# Reading a minibinder interface on a deaminase-domain protein

The starting design is a 70-residue minibinder that lays two helices against its target, a CMP/dCMP-type deaminase domain-containing protein from Pseudomonadales.

Target sequence: MTDDTDKAFLQQAIQLAIESVDEGGAPFGALVVHNGNVIARAGNRAKLDCDPTAHAEVAAIRMAGRMLRSAHMPEATLYASCEPCPMCLAATHWARIPRTVFAAPQETANRAGFADGNIAEQLYGQTHAVRPEQLGLTQIELENSAAPFQAWLKKHDLPPY

Starting binder: SPLPYTQDDLEMLREELKGQEAEYEEVIEKMREAGKGPDHPTTVTYRRVMDNSLAKFRAYIAEMARQVNQ

Predicted starting complex, target first:
């Protein structure tokens, strides 16, 4: 039931990631849904803004907090086009967001040249969260989950996978 | 700790609504280009979910506009 709803919001996050590439950013998109309402959306602007914390997830959480006038969002769901890095996953917990859904696995980003995702291994000795379901982390991979990375490769005249 | 909403906040939300409406249309077009026309189950579900989300966002804007104009 909610699986189809999650897929719809993930399609929005994927499109946002594609648009991020068009705007000169990295191929990542995120949105925060509160009571069925998309209250905030963002692409990755880390390079454009010279801000290493401006990942799509962090930017969406910051905007959602401003929109809701609250640092805590226990009724929200975060949707991310790609598996959140340790910084972004931690940000969801600081925001008290109980549920995060993502489409592309980190390995897809790695193959497109976004290999900085090994930070989890450096910090904790593990590539992925140990108990993802207990952390509210769910993956739903879609047919077009790789589309933002394909757009990135094409824009930069790099070979497709 | 509610800071009052301002006219600038309201304008920002109205611009965000336009962005969400444009992105909605873009996703529908990409589904159509991928062979998922208006009757395809994926497209029908996407429309239902996003129509509901946009309706809630418009209601949120209307409530903020009421507060700003008090």
């Amino acid at each position: 039931m909610t699986d189809d709803t999650d897929k719809a919001f993930l399609q929005q996050a994927i499109q946002l990631a594609i648009e991020s590439v068009d705007e000169g950013g990295a191929p990542f998109g995120a949105l925060v849904v509160h009571n069925g309402n998309v209250i905030a959306r963002a692409g990755n602007r880390a390079k454009l803004d010279c801000d290493p914390t401006a990942h799509a997830e962090v930017a969406a959480i910051r905007m959602a907090g401003r929109m809701l006038r609250s640092a805590h969002m226990p009724e929200a769901t975060l949707y991310a086009s790609c598996e959140p890095c340790p910084m972004c996953l931690a940000a969801t917990h600081w925001a008290r967001i109980p549920r995060t859904v993502f489409a592309a696995p980190q390995e897809t980003a790695n193959r497109a040249g976004f290999a900085d995702g090994n930070i989890a291994e450096q910090l904790y000795g593990q590539t992925h969260a140990v108990r993802p379901e207990q952390l509210g982390l769910t993956q739903i991979e879609l047919e077009n989950s790789a589309a933002p990375f394909q757009a990135w490769l094409k824009k930069h005249d790099l070979p497709p996978y | 700790s509610p800071l009052p909403y301002t006219q600038d906040d309201l304008e920002m939300l109205r611009e965000e609504l336009k962005g969400q409406e444009a992105e909605y249309e873009e996703v529908i077009e990409k589904m159509r280009e991928a062979g998922k026309g208006p009757d395809h189950p994926t497209t029908v579900t996407y429309r239902r979910v996003m129509d509901n989300s946009l309706a809630k966002f418009r209601a949120y804007i209307a409530e903020m506009a009421r507060q700003v104009n008090q």

The binder's first helix runs from target Arg69 and Met67 past Arg41 to Gln15. Its second helix returns along target Ala8 and Phe9, then passes the loop and strand from Asn35 to Ile39. All structures and outcomes here are computed predictions, and none has been checked by experiment. Each mutant is compared with the reference, the best design up to that point.

## 1. M31Y

Problem: Binder Met31, in the first helix, only grazes target Gln11. What does an aromatic ring do here, in M31Y?

Solution: The mutant is level with the reference by the score and is not kept. Tyr31 rests against Gln11, and binder Ser53 meets target Phe9, but the added contact brings no clear benefit.

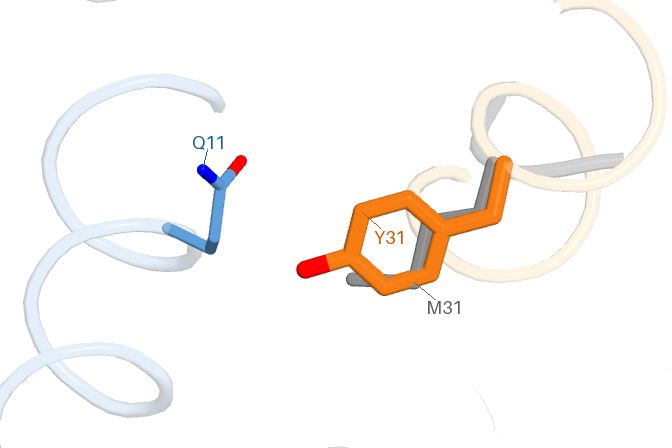
M31Y beside target Gln11, with the old side chain in gray, the new one in orange and the target in blue. Here and below, any dashes link polar atoms that lie close in one sampled model; some don't hold up in repeat predictions, and the text doesn't count them.

## 2. E26S

Problem: Binder Glu26, in the first helix, lies against target Gln15. How does the shorter, uncharged side chain of E26S fare?

Solution: The swap is computed to be neutral, so Glu26 stays. Serine still touches Gln15, although binder Lys30 loses its hydrogen bond to that residue. The glutamate's charge appears dispensable.

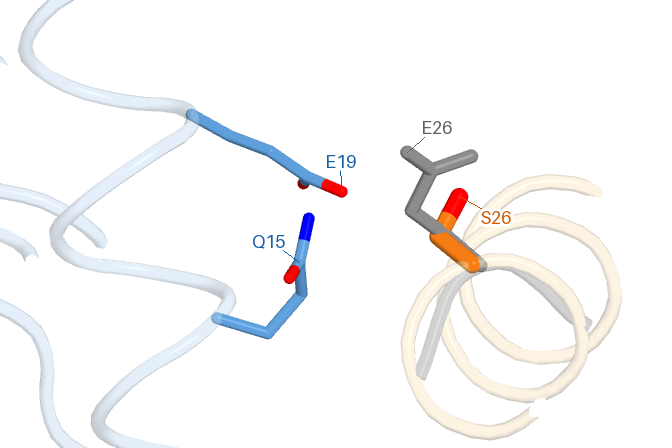
E26S with target Gln15 and Glu19.

## 3. Y60M

Problem: In the second helix, binder Tyr60 hydrogen-bonds to the backbone of target Met67. What follows when Y60M substitutes a flexible, nonpolar chain?

Solution: This mutant is a better predicted binder and becomes the reference. Met60 packs against Met67, and binder Glu23 gains a hydrogen bond to target Gln12. Nonpolar packing may suit this patch better than a hydrogen bond that must compete with water.

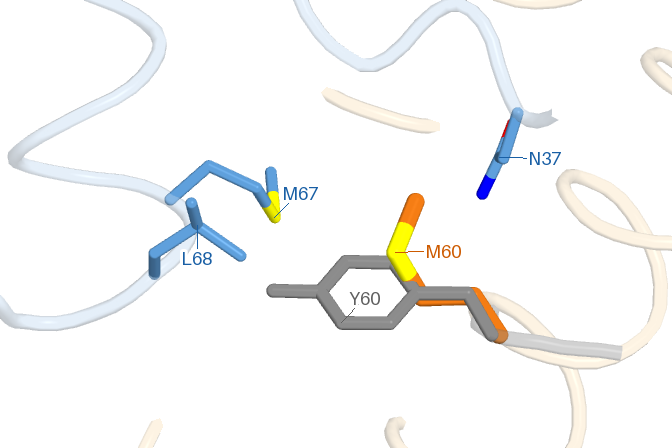
Y60M among target Asn37, Met67 and Leu68.

## 4. Q20N

Problem: Binder Gln20, in the first helix, hydrogen-bonds to the backbone of target Val38 and lies against Val38 and Arg41. What happens when Q20N keeps the amide on a chain one carbon shorter?

Solution: The swap is expected to hurt greatly and is dropped. Asn20 hardly reaches target Gln12, Val38 or Arg41, and binder Glu23 and Met60 lose contacts too. The amide probably needs glutamine's length to meet the strand.

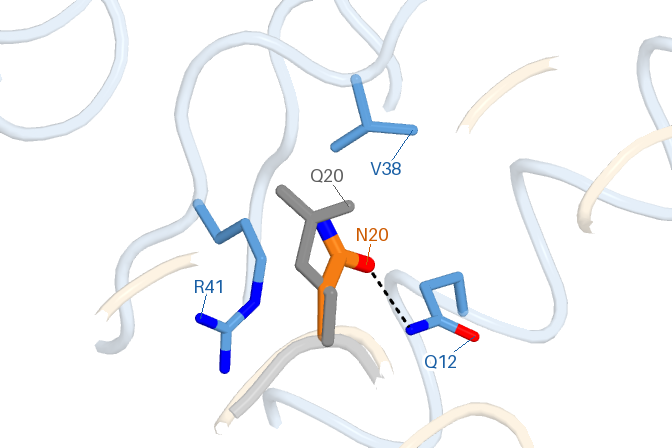
Q20N with target Gln12, Val38 and Arg41.

## 5. Y46I

Problem: From the second helix, binder Tyr46 covers target Ala8 and Gln11. How does Y46I, a branched aliphatic chain in place of the ring, compare?

Solution: It is far inferior by the score, and tyrosine stays. Ile46 touches the same residues, while binder Met50 parts from target Phe9. The ring may support neighboring packing, though the contacts explain so large a drop only in part.

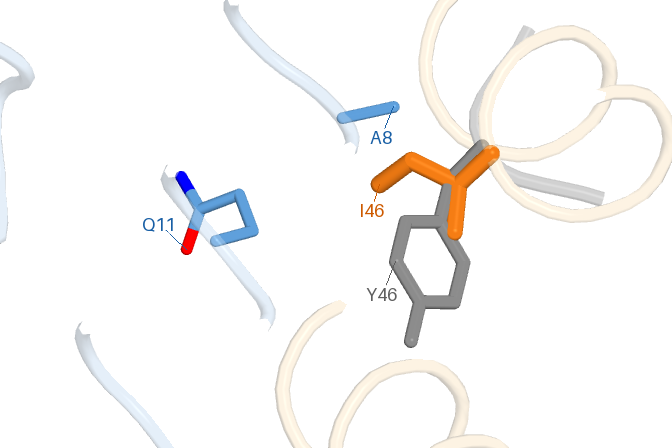
Y46I against target Ala8 and Gln11.

## 6. F57H

Problem: Binder Phe57, in the second helix, rests on the target strand at Asn37 and Ile39. What comes of the smaller, more polar ring of F57H?

Solution: By the model, the mutant is less likely to bind and is set aside. His57 trades that packing for a hydrogen bond to the backbone of target Val38, while binder Glu23 loses hydrogen bonds and Met60 leaves target Met67. The new bond apparently cannot repay these losses.

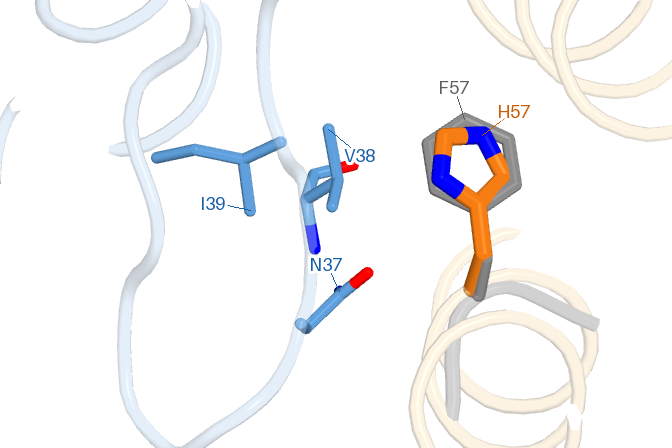
F57H beside target Asn37, Val38 and Ile39.

## 7. M31L

Problem: In the current reference, binder Met31 leans on target Gln11. What is the effect of M31L, which is still nonpolar but shorter and branched?

Solution: The two designs are comparable predicted binders, so the reference stands. Leu31 has no lasting target contact. Since tyrosine also makes little difference here, touching Gln11 from this position seems to matter little.

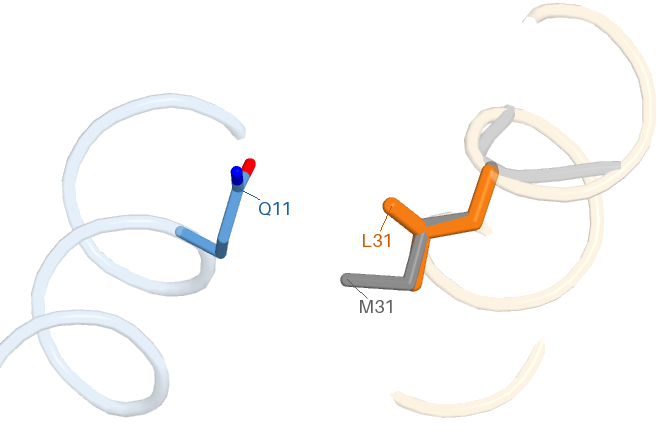
M31L near target Gln11.

## 8. K36E

Problem: Binder Lys36, in the loop between the helices, forms a salt bridge with target Glu143. What does reversing the charge with K36E do?

Solution: The swap is expected neither to help nor to hurt, and Lys36 remains. Glu36 finds no stable partner on the target. The bridge is probably worth little, as is common for ion pairs exposed to water.

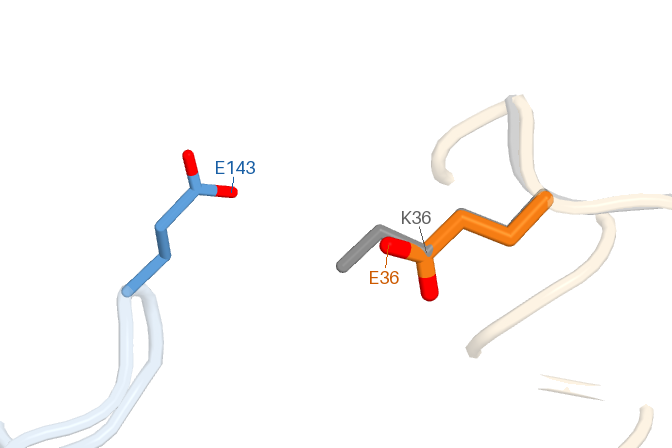
K36E and target Glu143.

## 9. V27S

Problem: Binder Val27, in the first helix, sits against target Gln15. How does the design respond to the small hydroxyl side chain of V27S?

Solution: The change is computed to be unfavorable and is not adopted. Ser27 only brushes Gln15, and the hydrogen bonds from binder Glu23 to target Gln12 and from binder Lys30 to Gln15 disappear. Valine's nonpolar bulk likely steadies this stretch against the target helix.

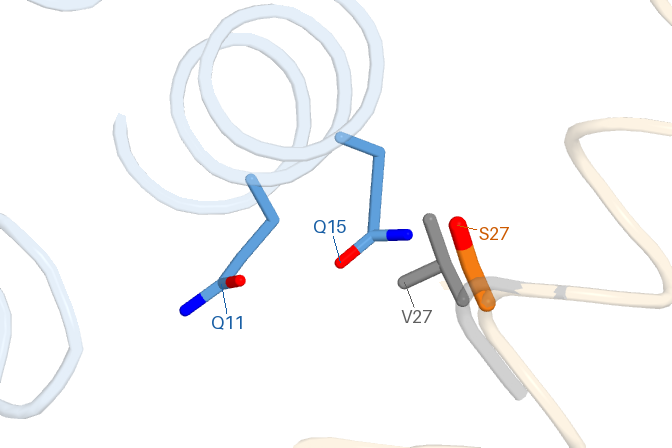
V27S with target Gln11 and Gln15.

## 10. S53E

Problem: Binder Ser53, in the second helix, hydrogen-bonds to the backbone of target Val38. What if S53E puts a longer, negatively charged chain there?

Solution: The mutant is far less likely to bind, by the model, and serine stays. No reliable placement on the target emerges, so its contacts cannot be read. One plausible cause is that glutamate is too large for the space beside the strand.

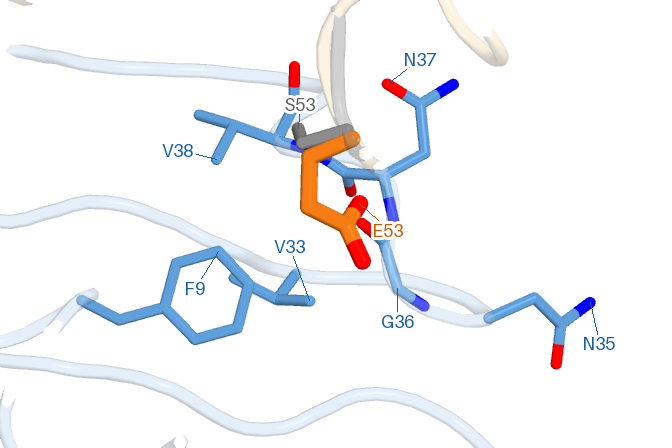
S53E, laid onto the earlier design's pose, with target Phe9, Val33 and Asn35 through Val38.

## 11. M50L

Problem: Binder Met50, in the second helix, contacts target Phe9 and Gln12. How does M50L, similar in size but branched, perform?

Solution: It gives a much poorer predicted binder and is discarded. Leu50 keeps Gln12 but loses Phe9, and new contacts from binder Val27 and Tyr46 do not compensate. Reaching the target's ring probably takes methionine's longer, more pliable chain.

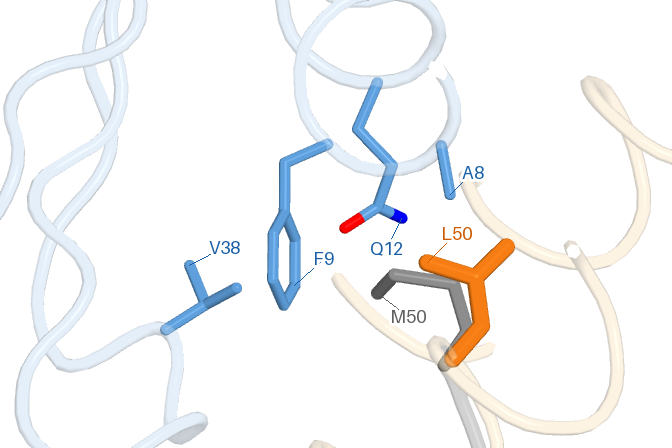
M50L among target Ala8, Phe9, Gln12 and Val38.

## 12. E23M

Problem: Binder Glu23, in the first helix, lies against target Gln12, Gln15 and Leu16, hydrogen-bonding to Gln12 and the Leu16 backbone. It also forms a salt bridge with target Arg41 and sits near target Glu19. What results from the uncharged chain of E23M?

Solution: The mutant is superior by the score and becomes the reference, with Y60M carried along. Met23 packs against the same helix residues without the polar links. Nonpolar contact, relief from repulsion by Glu19 and not having to strip water from a charge may together outweigh the lost bonds.

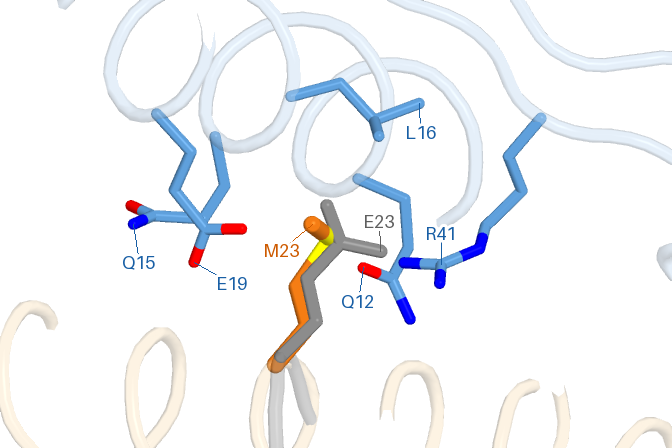
E23M with target Gln12, Gln15, Leu16, Glu19 and Arg41.

## 13. S53Y

Problem: Binder Ser53 now hydrogen-bonds to the backbone of target Gly36 and Val38. What happens when S53Y carries the hydroxyl on an aromatic ring?

Solution: The swap is computed to be strongly unfavorable and is left behind. Tyr53 still bonds to Val38 and packs against target Phe9, Asn37 and Val38, but distant binder Pro4 and Tyr5 lose their contacts around target Arg69. The ring may shift the whole binder, which fits with the glutamate result in suggesting limited room.

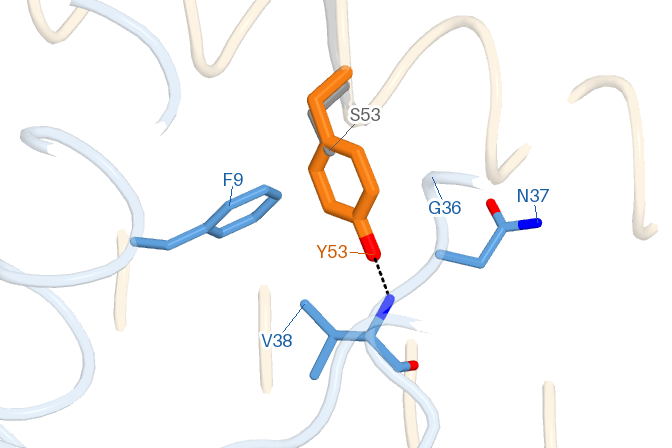
S53Y, with the old binder laid onto the new pose, beside target Phe9, Gly36, Asn37 and Val38.

## 14. Q20M

Problem: Binder Gln20 still bonds to the backbone of target Val38 and touches Val38 and Arg41. How does Q20M, with similar reach and no amide, compare?

Solution: The mutant is a poorer predicted binder, so glutamine stays. Met20 preserves the packing but not the hydrogen bond, and binder Ser53 loses its bond to target Gly36. Taken with Q20N, this suggests that both length and a polar tip count.

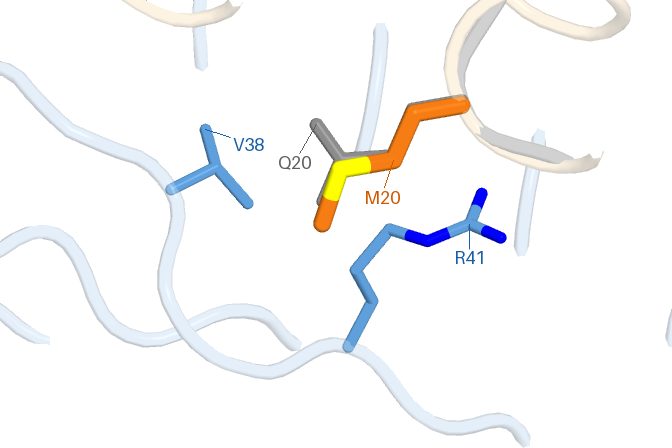
Q20M against target Val38 and Arg41.

## 15. K56M

Problem: Binder Lys56, in the second helix, hydrogen-bonds to the backbone of target Asn35 and lies along Asn37. What does K56M, a long chain without the amine, bring?

Solution: This swap is expected to hurt and is not retained. Met56 spreads over target Asn35, Gly36 and Asn37 but makes no hydrogen bond. This polar turn seems to prefer a donor to additional nonpolar contact.

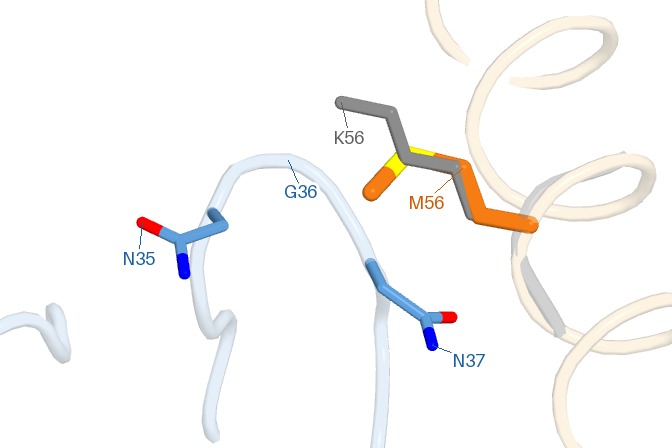
K56M beside target Asn35, Gly36 and Asn37.

## 16. E16H

Problem: Binder Glu16, in the first helix, makes a salt bridge with target Arg41. What changes with the mostly uncharged ring of E16H?

Solution: The mutant is inferior by the score, leaving the reference in place. His16 touches target Arg41 and Met63, but the salt bridge is gone, as is the one from binder Asp9 to target Arg69. A negative charge probably suits Arg41 better than packing from this position.

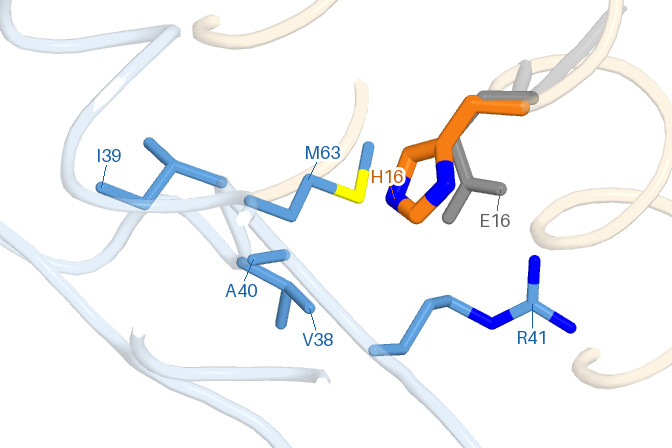
E16H with target Val38 through Arg41 and Met63.

## 17. L3F

Problem: Binder Leu3, in the N-terminal loop, makes only faint contact with target Arg69. What does the flat ring of L3F do?

Solution: The mutant is about as likely to bind, by the model, and is not carried forward. Phe3 lies against Arg69 and hydrogen-bonds to it through its own backbone. Contacts so near a chain end may be too mobile to add much.

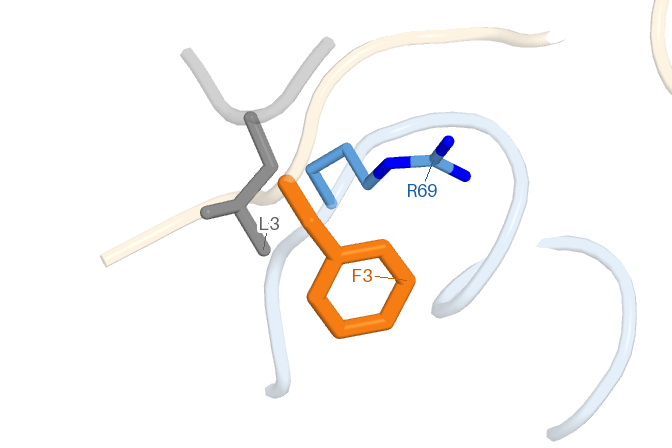
L3F near target Arg69.

## 18. L3W

Problem: With binder Leu3 still just skimming target Arg69, how does the larger ring of L3W fare?

Solution: The effect is computed to be neutral, and leucine stays. Trp3 bonds to Arg69 through its backbone, which needs no particular side chain. Both aromatic swaps point to a tolerant position.

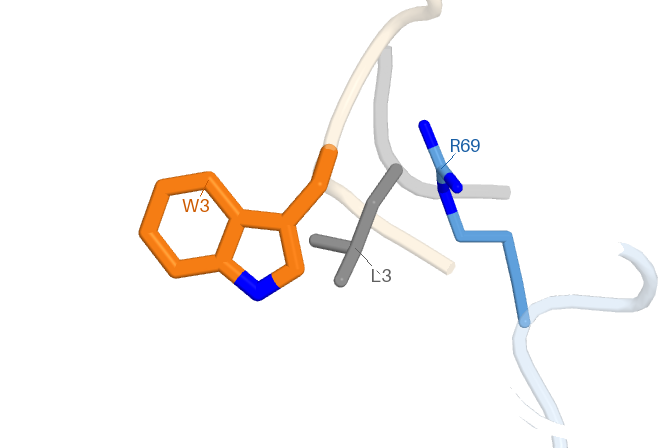
L3W near target Arg69.

## 19. Y5W

Problem: In the same loop, binder Tyr5 hydrogen-bonds to the backbone of target Met67 and rests on Arg69. What follows when Y5W enlarges the ring and removes the hydroxyl?

Solution: Mutant and reference are about equal by the score, so Tyr5 remains. Trp5 packs against both residues without the hydrogen bond, while binder Pro4 and Asp9 lose their polar links to Arg69. Broader packing may offset those losses.

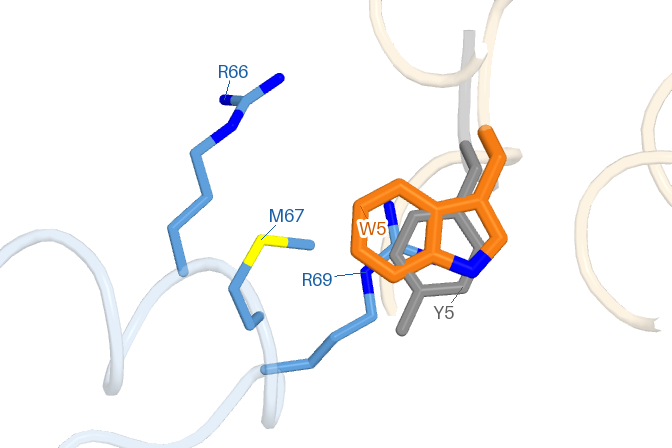
Y5W with target Arg66, Met67 and Arg69.

## The resulting design

The best design of the series carries Y60M and E23M. It is a far better predicted binder than the start, and its interface is modelled with confidence.

Final binder: SPLPYTQDDLEMLREELKGQEAMYEEVIEKMREAGKGPDHPTTVTYRRVMDNSLAKFRAMIAEMARQVNQ

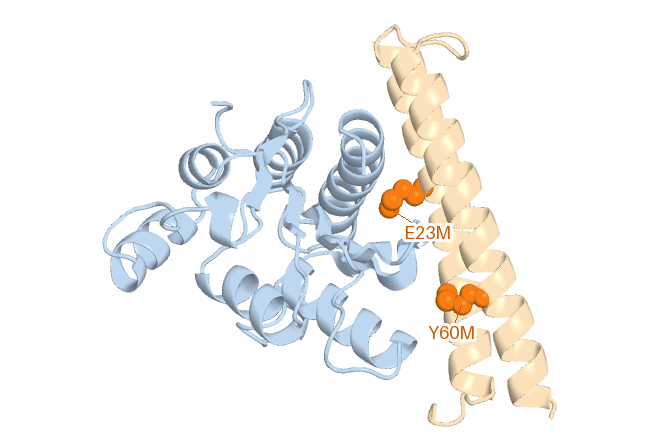
The whole final complex, with the target in pale blue, the binder in pale orange and the side chains changed by E23M and Y60M as orange spheres.

## What this target wants from a binder

Along the target helix from Ala8 to Leu16, the predictions favor nonpolar and aromatic side chains of particular shapes: binder Met23, Val27, Tyr46 and Met50. Hydrophobicity alone seems insufficient, since isoleucine at 46 and leucine at 50 are both expected to hurt greatly. Near target Asn37, Ile39 and Met67, the preferred binder residues are Phe57 and Met60.

At the target's loop and strand from Asn35 to Arg41, the predictions favor well-placed polar groups: a full-length amide at binder position 20, a small serine at 53, a lysine donor at 56 and a carboxylate at 16. They argue against shortening 20, enlarging 53, or trading these polar links for packing.

Binder positions 3, 5, 26, 31 and 36 tolerate the swaps tried. Elsewhere, the model favors a binder that keeps its hydrogen bonds to the target's backbone and flanks them with closely fitted nonpolar side chains.